# Designing an antibody Fv against a DUF2147 domain-containing protein

The target is a DUF2147 domain-containing protein from Sphingobacteriaceae.

Target sequence: MKTFSKLITATLLILLMSRGLFAQSVNKADAVLGIFQSPEGDRKIEIYKDNDQYVGKLVAITAANGKAKVGTVVLKGFTFSKGTWQGKVYLPARNSEYPATLTLPDAATLTIKVKAGFLSQSKNWARVKPLY

Starting Fv, with heavy (H:) and light (L:) chains each numbered sequentially: VH: QVQLQQSDAELVKPGASVKISCKASGYTSTDNIIHWAKQKPEQGLEWIGYIDPNNGDTKYNEKFKGKATLTADKSSSTAYMQLNSLTSEDSAVYFCKRNSDNHWGQGTTLTVSS VL: DIQMTQSPASLSVSVGETVTITCRASENINKALAWYQQKQGKSPQLLVYAAELLADGVPSRFSGSGSGTQYSLKINSLQSEDFGSYYCQHAYSPPSTFGGGTRLEIK

Predicted starting complex, target first:
């Protein structure tokens, strides 16, 4: 029945438009939230919001030691500005922090850049689950 | 796989200019800064400078200001270094290197011969 | 400009030995230091960045250390593939400079 099909299509379109409006209110800085796997596959981190900062903790490791274990906070004090997150990486084995930048070149990829003066090293982490 | 492909070796006469290219492929990053370095035979490495291809910003080693000019074409992912007023002291292997992952190009040999 | 003094200039050693190469900066570079390996006729390859962080794929027999003006690269239990030249580089402030290099040769 052509009339019934048109009504279903119109109703579905209205519902999708309403959901789109809710999605547009999402903070762009919150795009970094989620779980990411290291390029080596041996670690997963969860990035979450703590007060007005973004923080990352280990949620899975294949070769844990007493210094690096699930729950260890390894991304500290990240703030969002101009499309990037700036903060520090904590390396438990070295007991050291380094300035770092996070970027999202696409929805599935987190780039973590560790800085040493004006030289840097970047690694791409894969999103384990879609955002939200 | 990240690759930096540099242009072929050059043999030129004193007083000439050359333009060495460095084309990036196989990697997408927000940090595409390209560094340049010089290495003479039996000698160490010298840092020339860098260019940010996103906005054209450059930094130069003062020793190479006036000798080297760094440019980039963002659309082709290619950085360039022009060397002017060539002398035998400019004969060297020149490398480009991507800042974000520290991969080096294969090097371009420049020979300045009278 | 910040000068990097690298030593020794050359070493002749046997497989299985342990080697330490040092770089001294003329002023504090706050761990903004990288180490590179270069085989003859090849491009340099990153071993260590931020003075102490190993690059991907670098064997654990390599280690970097140091702070302030004094930095070291240590190679435990040398392998035949470790022979070649080694360079440090500071990236603290422009201009960046390299150490003079260390040629590591088989005895």
């Amino acid at each position: 029945m052509k009339t019934f099909s048109k009504l279903i299509t119109a109703t579905l379109l209205i519902l999708l438009m309403s959901r789109g409006l809710f999605a547009q209110s999402v903070n762009k800085a919150d795009a970094v939230l989620g779980i990411f796997q290291s390029p080596e596959g041996d670690r997963k981190i969860e990035i979450y919001k703590d007060n007005d900062q973004y923080v990352g903790k280990l949620v899975a490791i294949t070769a844990a030691n007493g210094k690096a274990k699930v729950g260890t906070v390894v991304l500290k004090g990240f703030t969002f500005s101009k499309g990037t997150w700036q903060g520090k990486v904590y390396l438990p084995a070295r007991n050291s922090e380094y300035p770092a930048t996070l970027t999202l070149p696409d929805a599935a990829t987190l780039t973590i850049k560790v800085k040493a003066g004006f030289l840097s090293q970047s690694k791409n982490w894969a999103r384990v689950k879609p955002l939200y | 796989q990240v690759q930096l492909q540099q242009s072929d070796a050059e043999l030129v006469k004193p007083g000439a200019s050359v333009k060495i290219s460095c084309k990036a492929s196989g990697y997408t990053s927000t940090d595409n800064i390209i560094h340049w370095a010089k290495q003479k035979p039996e000698q160490g490495l010298e840092w020339i400078g860098y260019i940010d291809p996103n906005n054209g910003d450059t930094k130069y080693n003062e020793k190479f200001k006036g000798k080297a000019t760094l440019t980039a074409d963002k659309s082709s992912s290619t950085a360039y270094m022009q060397l002017n007023s060539l002398t035998s002291e400019d004969s060297a292997v020149y490398f480009c290197k991507r800042n974000s992952d520290n991969h080096w190009g294969q090097g371009t040999t420049l020979t300045v011969s009278s | 400009d910040i000068q990097m003094t690298q030593s020794p200039a050359s070493l002749s050693v046997s497989v299985g030995e342990t080697v330490t190469i040092t770089c001294r900066a003329s002023e504090n570079i706050n761990k903004a230091l990288a180490w590179y390996q270069q085989k003859q006729g090849k491009s340099p390859q990153l071993l260590v960045y931020a003075a102490e962080l190993l690059a991907d794929g670098v064997p654990s027999r390599f280690s970097g250390s140091g702070s302030g003006t004094q930095y070291s690269l240590k190679i435990n239990s040398l392998q035949s593939e470790d022979f070649g030249s080694y360079y440090c580089q500071h990236a603290y402030s422009p201009p960046s400079t390299f150490g003079g290099g260390t040629r590591l040769e088989i005895k």

All structures and binding outcomes here were computed, and none was measured.

## The heavy chain beside target Phe118

The first step, H:His35Lys in CDR-H1, made the Fv far less likely to bind, by the model. The histidine had rested against target Phe118 and Leu119, and the variant had no reliable pose. A flexible, charged chain probably suited these hydrophobic residues poorly. The starting design remained the incumbent, the best so far.

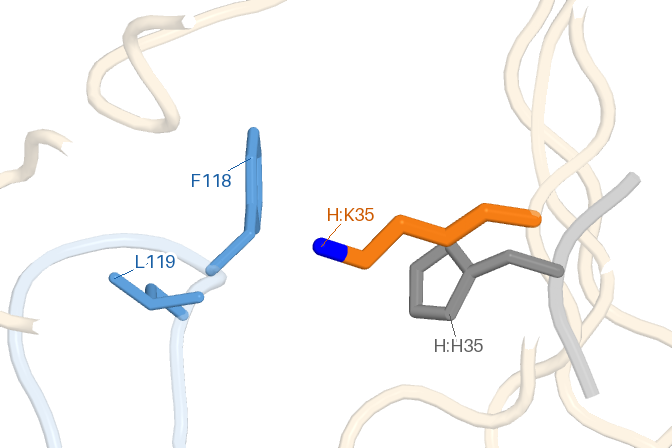
H:His35Lys beside target Phe118 and Leu119, with the old side chain gray, the new one orange and target residues blue. These views use one predicted model apiece and draw its polar contacts as dashes; the discussion ignores those that don't recur across predictions.

H:Tyr50Lys in CDR-H2 left the modelled likelihood of binding about the same. Lysine lay against target Phe118, which tyrosine had only grazed. Light-chain contacts grew, but H:Asp31 lost its salt bridge to target Lys113 and CDR-H3 lost backbone hydrogen bonds. These changes may have cancelled, and the swap was not kept.

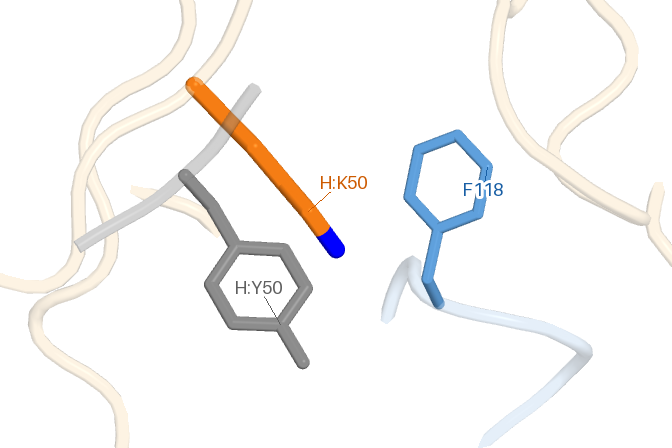
H:Tyr50Lys beside target Phe118.

## The light chain near target Arg94 and Ser96

L:Glu52Tyr in CDR-L2 also made little difference to the prediction. Glutamate had formed a salt bridge with target Arg94 and hydrogen-bonded to Tyr98, whereas tyrosine simply leaned on Arg94. New hydrogen bonds from L:Lys31 to target Ser96 and from the L:Ala50 backbone to Tyr98 perhaps compensated. Glutamate stayed, although its charge appeared dispensable.

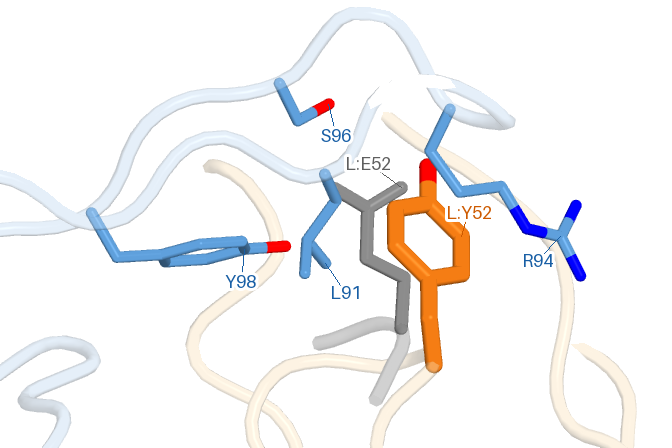
L:Glu52Tyr with target Leu91, Arg94, Ser96 and Tyr98.

With L:Lys31Thr in CDR-L1, the model judged binding less likely and found no dependable pose. Lysine had only brushed target Ser96 and Ala116, so its contacts did not explain the loss. The swap was dropped.

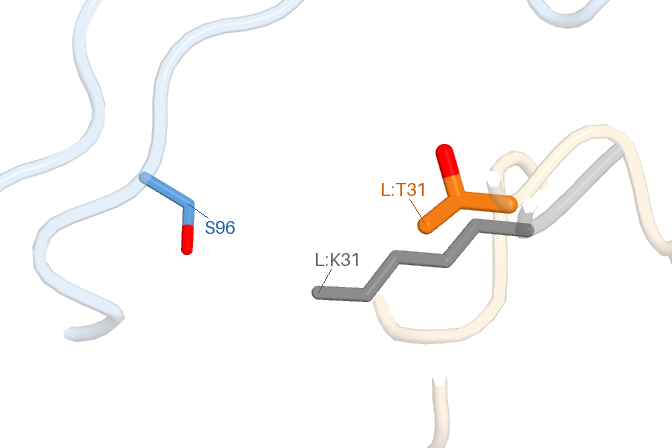
L:Lys31Thr near target Ser96.

## The CDR3 loops along target Phe118 to Ser122

L:Pro94Phe in CDR-L3 made binding more likely, by the model, and became the incumbent. Both side chains contacted target Phe118, but an aromatic ring plausibly gave it a better partner. The gain came even though H:Trp47 lost contact with Phe118 and CDR-H3 lost hydrogen bonds to target Ser120 and Ser122.

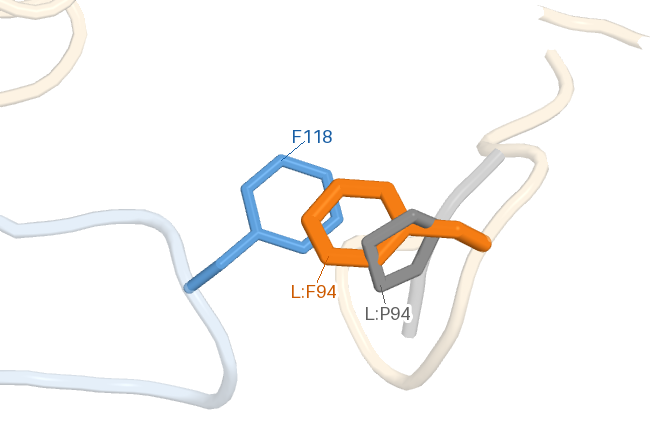
L:Pro94Phe beside target Phe118.

H:Thr28Val/H:Asp101Val/L:His90Tyr was far less likely to bind, by the model, and was discarded. H:Thr28 had made no steady contact, H:Asp101 had skimmed target Ser120 to Ser122, and L:His90 had skimmed Phe118. The variant yielded no trustworthy pose, and no single swap could be blamed.

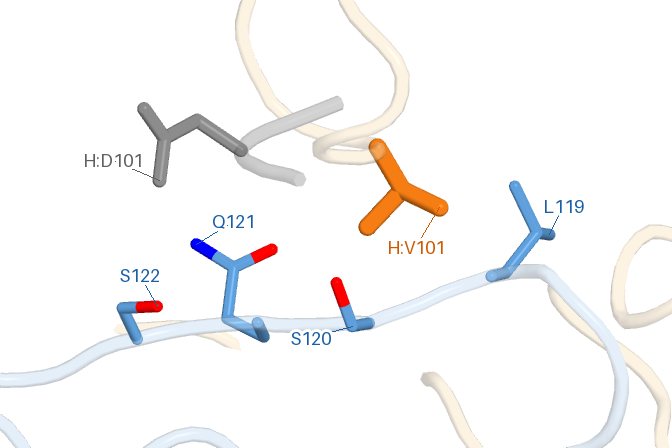
H:Asp101Val, overlaid on the earlier design's pose, with target Leu119, Ser120, Gln121 and Ser122.

H:Ser100Arg in CDR-H3 lowered the predicted likelihood of binding and was rejected. The serine had shared a backbone hydrogen bond with target Ser120, while arginine made only glancing contact with Ser120 to Ser122. Its long side chain may have kept the loop from settling against that strand.

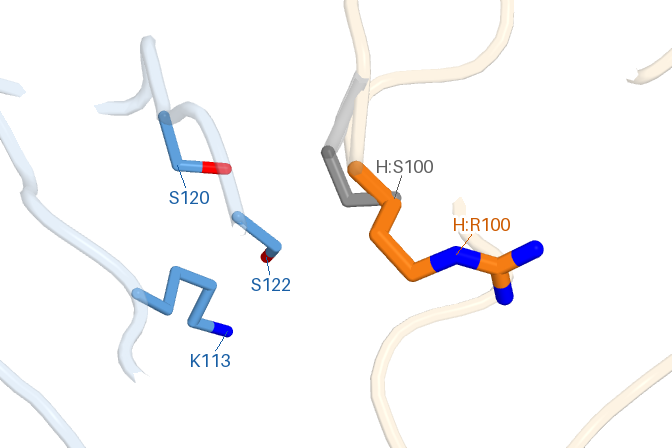
H:Ser100Arg with target Lys113, Ser120 and Ser122.

The model rated H:Ser100Asn/H:Asp101Gly/L:Ala91Ser more likely to bind, making it the new incumbent. H:Asn100 hydrogen-bonded to target Ser120 and Ser122. H:Gly101 used its backbone to bond with Ser120 and Gln121, where aspartate had hardly engaged, although H:Asn102 lost its bond to Gln121.

L:Ser91 kept alanine's backbone bond to target Phe118 and its packing against Phe118 and Leu119, and added a hydrogen bond to the Ala116 backbone. Small residues probably let both loops approach closely, but the credit belonged to the swaps as a group.

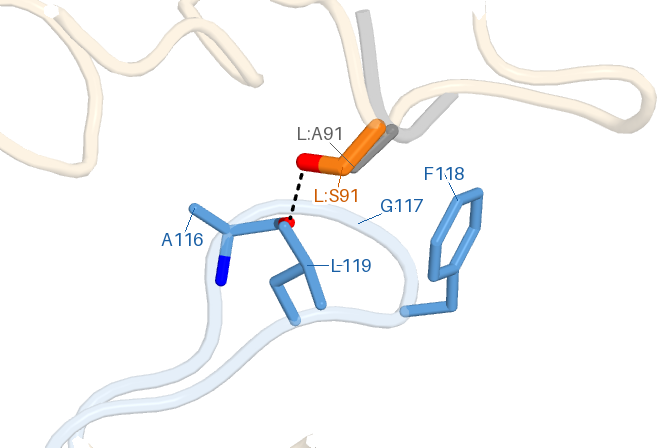
L:Ala91Ser with target Ala116, Gly117, Phe118 and Leu119.

L:Glu52Gln/L:Ser91Val/L:Phe94His made predicted binding far less likely and was set aside. L:Gln52 retained hydrogen bonds to target Ser96 and Tyr98 but lost the Arg94 salt bridge. L:Val91, lacking a hydroxyl, lost the bond to Ala116, and L:His94 offered Phe118 a more polar ring. H:His35 and H:Asn99 also lost contact with target Leu119. Since the salt bridge had been expendable earlier, the CDR-L3 swaps were the likelier, though unproven, cause.

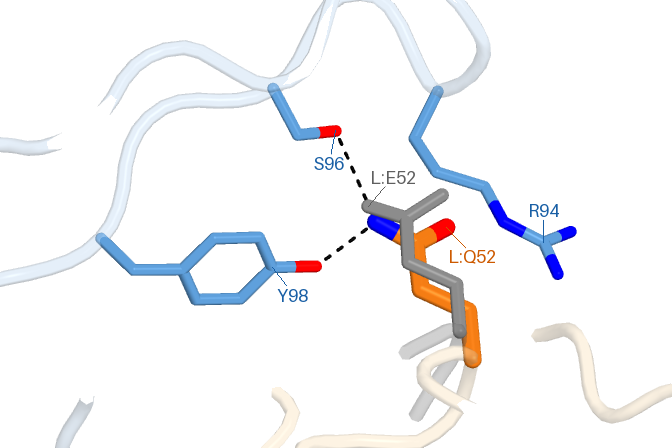
L:Glu52Gln with target Arg94, Ser96 and Tyr98.

H:Asn100Arg/H:Gly101Leu/L:Phe94Trp was likewise much less likely to bind, by the model. H:Arg100 merely lay against target Ser122, giving up asparagine's hydrogen bonds. H:Leu101 packed against Leu119 and Ser120 and kept the Ser120 backbone bond, but lost the one to Gln121. L:Trp94 still met Phe118. Extra packing apparently could not replace the polar contacts, and the incumbent stood.

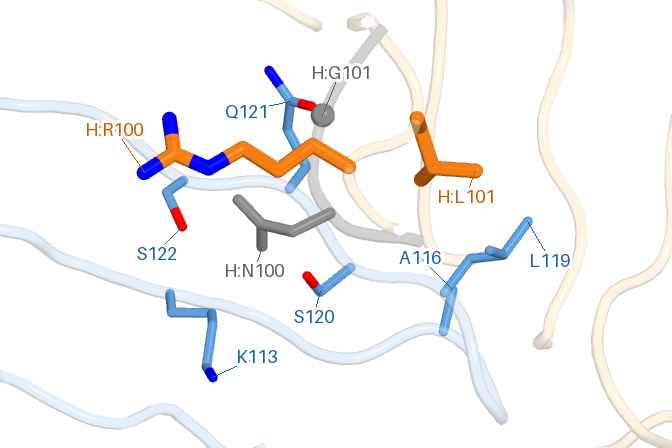
H:Asn100Arg/H:Gly101Leu with target Lys113, Ala116 and Leu119 to Ser122.

## The CDR-L2 region and the surrounding loops

For L:Leu53Tyr/L:Ser96Ala, the modelled chance of binding fell sharply, and neither swap was kept. L:Leu53 had nestled against target Leu91 and Tyr98, and L:Ser96 against Phe118. No reliable pose emerged. A rigid ring may have crowded the leucine's site, or the serine hydroxyl may have mattered.

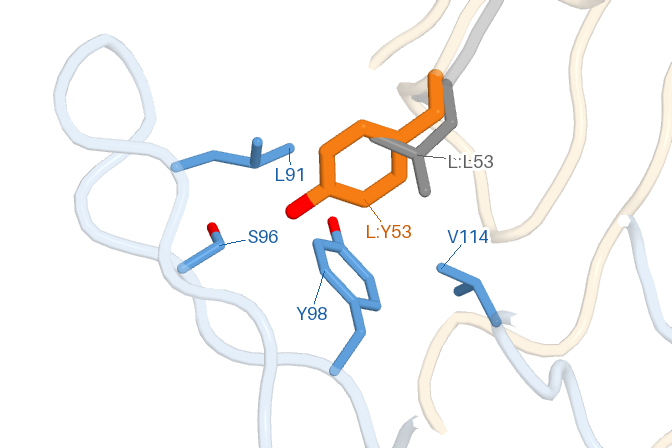
L:Leu53Tyr, overlaid on the earlier design's pose, with target Leu91, Ser96, Tyr98 and Val114.

H:Gly101Ile/L:Tyr92Phe was less likely to bind, by the model, and was dropped. H:Ile101 lost glycine's backbone bonds to target Ser120 and Gln121, and neighbouring H:Asn100 lost its bond to Ser120. L:Phe92, like the tyrosine, scarcely reached target Phe118. The contacts suggested that the branched isoleucine had disturbed CDR-H3.

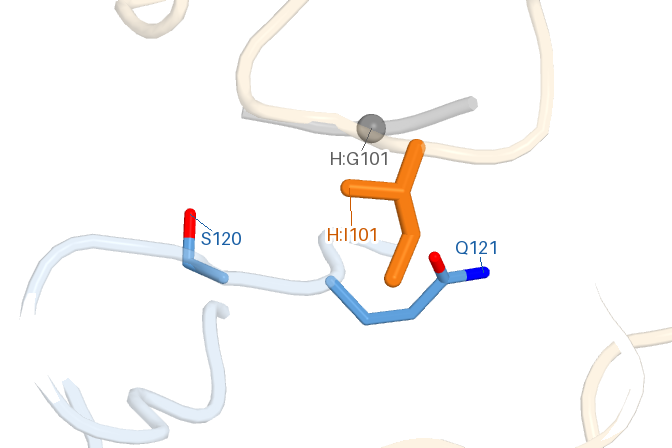
H:Gly101Ile beside target Ser120 and Gln121.

H:Ser29Phe/L:Tyr49Leu raised the predicted likelihood of binding and took over as incumbent. At framework position L:49, tyrosine had contacted target Val114 and Gln121. Leucine instead lay against Ala116, Leu119, Ser120 and Gln121, while L:Leu53 picked up Val114. H:His35 and H:Asn99 lost contact with Leu119, and H:Asn99 lost its bond to the Phe118 backbone.

The smaller leucine plausibly fitted this surface better. Neither residue at H:29 contacted the target steadily, but an indirect contribution could not be excluded.

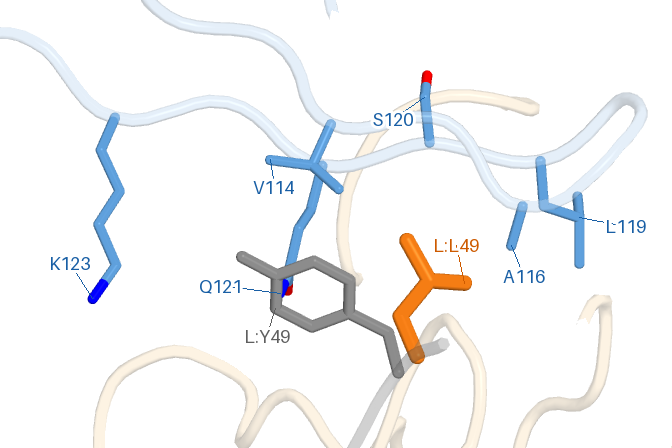
L:Tyr49Leu with target Val114, Ala116, Leu119, Ser120, Gln121 and Lys123.

After L:Leu53Met, the Fv was about as likely to bind as before, by the model. Methionine reproduced leucine's packing against target Leu91, Tyr98 and Val114, suggesting that either medium-sized nonpolar chain would serve. Leucine was retained.

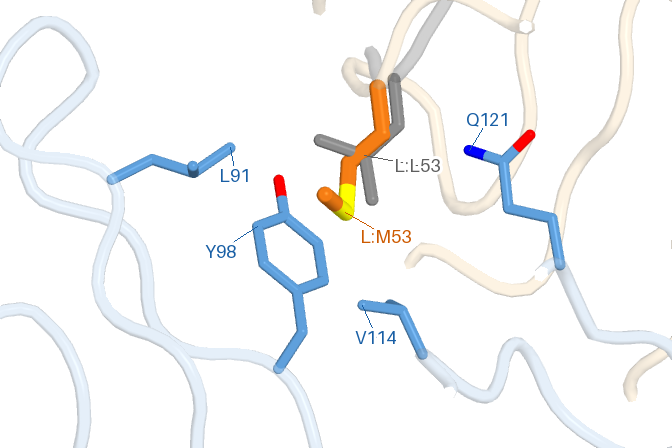
L:Leu53Met with target Leu91, Tyr98, Val114 and Gln121.

The model found H:Asn99Ala/L:Leu49Ile less likely to bind, so the incumbent held. H:Ala99 kept the backbone bond to target Ser120, and L:Ile49 met the same residues as leucine. The contacts therefore left the decline unexplained.

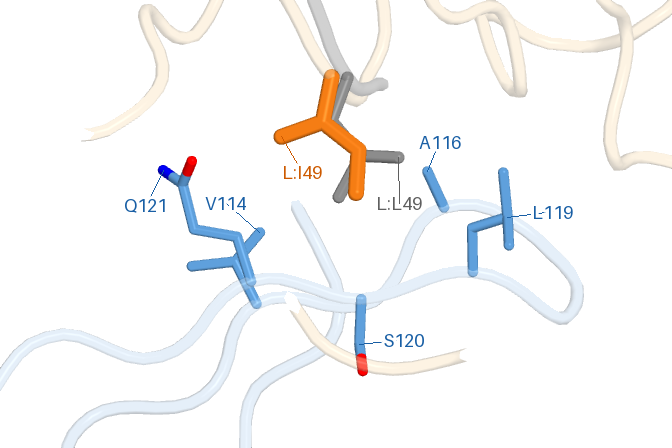
L:Leu49Ile with target Val114, Ala116, Leu119, Ser120 and Gln121.

H:Asn99Asp left predicted binding essentially unchanged and was not adopted. The backbone bond to target Ser120 persisted, and L:Lys31 gained contact with target Tyr98. Aspartate's similar shape may explain why the charge was tolerated.

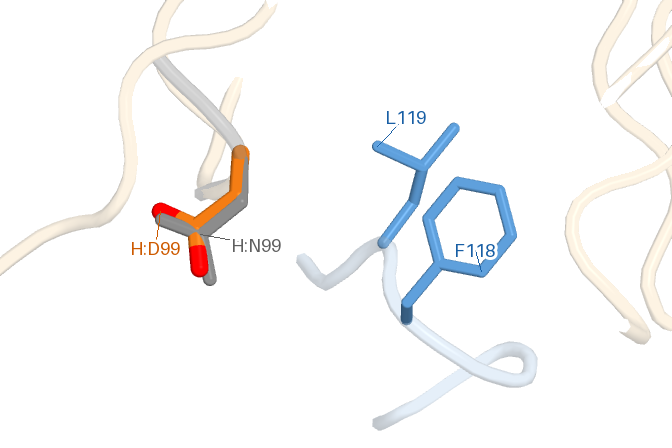
H:Asn99Asp near target Phe118 and Leu119.

H:Asn100Gln/L:Ser91Met/L:Ser93Trp made binding far less likely, by the model, and was rejected. H:Asn100 had hydrogen-bonded to target Ser120 and Ser122, and L:Ser91 to Ala116 and Phe118, while L:Ser93 had only grazed Phe118. Every swap added bulk, so crowding was plausible, but there was no dependable pose to confirm it.

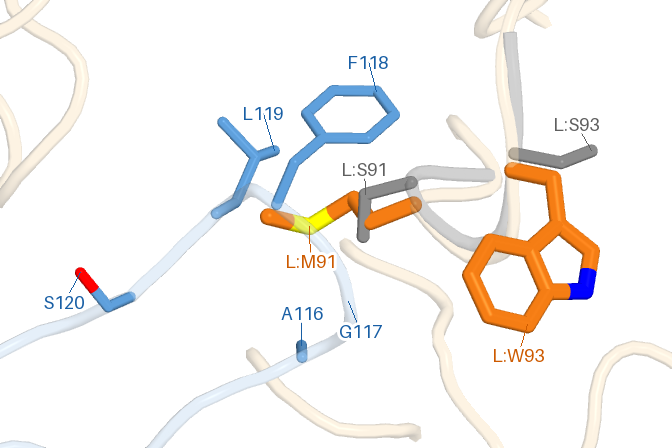
L:Ser91Met/L:Ser93Trp, overlaid on the earlier design's pose, with target Ala116 to Ser120.

## The resulting interface

The best design carried H:Ser29Phe/H:Ser100Asn/H:Asp101Gly/L:Tyr49Leu/L:Ala91Ser/L:Pro94Phe. By the model, it was far more likely to bind than the starting Fv, and its interface was predicted with confidence.

Final sequence: VH: QVQLQQSDAELVKPGASVKISCKASGYTFTDNIIHWAKQKPEQGLEWIGYIDPNNGDTKYNEKFKGKATLTADKSSSTAYMQLNSLTSEDSAVYFCKRNNGNHWGQGTTLTVSS VL: DIQMTQSPASLSVSVGETVTITCRASENINKALAWYQQKQGKSPQLLVLAAELLADGVPSRFSGSGSGTQYSLKINSLQSEDFGSYYCQHSYSFPSTFGGGTRLEIK

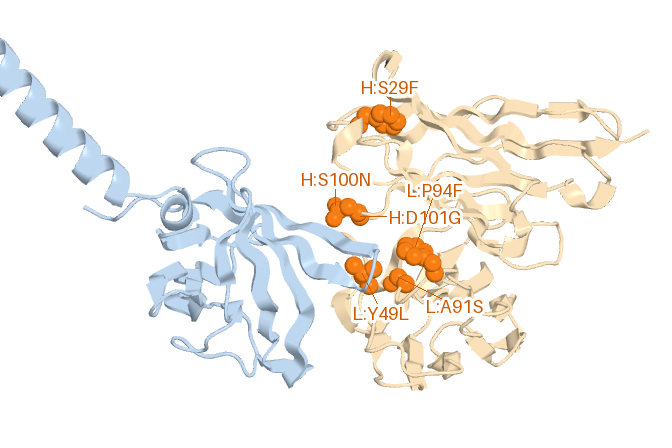
The whole final complex, with the target pale blue, the binder pale orange and side chains that differ from the start as orange spheres.

## What the target wants from a binder

Around target Phe118, the predictions favored phenylalanine at L:94, histidine over lysine at H:35, and a small residue at L:91, where serine also reached the Ala116 backbone. Along target Ser120 to Ser122, they favored a compact, hydrogen-bonding CDR-H3: asparagine or aspartate at H:99, asparagine at H:100 and glycine at H:101.

On the light-chain side, they favored leucine at L:49 against target Ala116 and Leu119, and leucine or methionine at L:53 against Leu91, Tyr98 and Val114. Lysine at L:31, near target Ser96, was worth keeping, while target Arg94 accepted either glutamate or tyrosine at L:52.

The predictions disfavored lysine at H:35, threonine at L:31 and arginine at H:100, each tested alone. Variants with large or branched hydrophobic residues at H:101 or L:91 also fared poorly, though always alongside other swaps. The preferences for L:Leu49, L:Ser91, H:Asn100 and H:Gly101 likewise rested on combined swaps.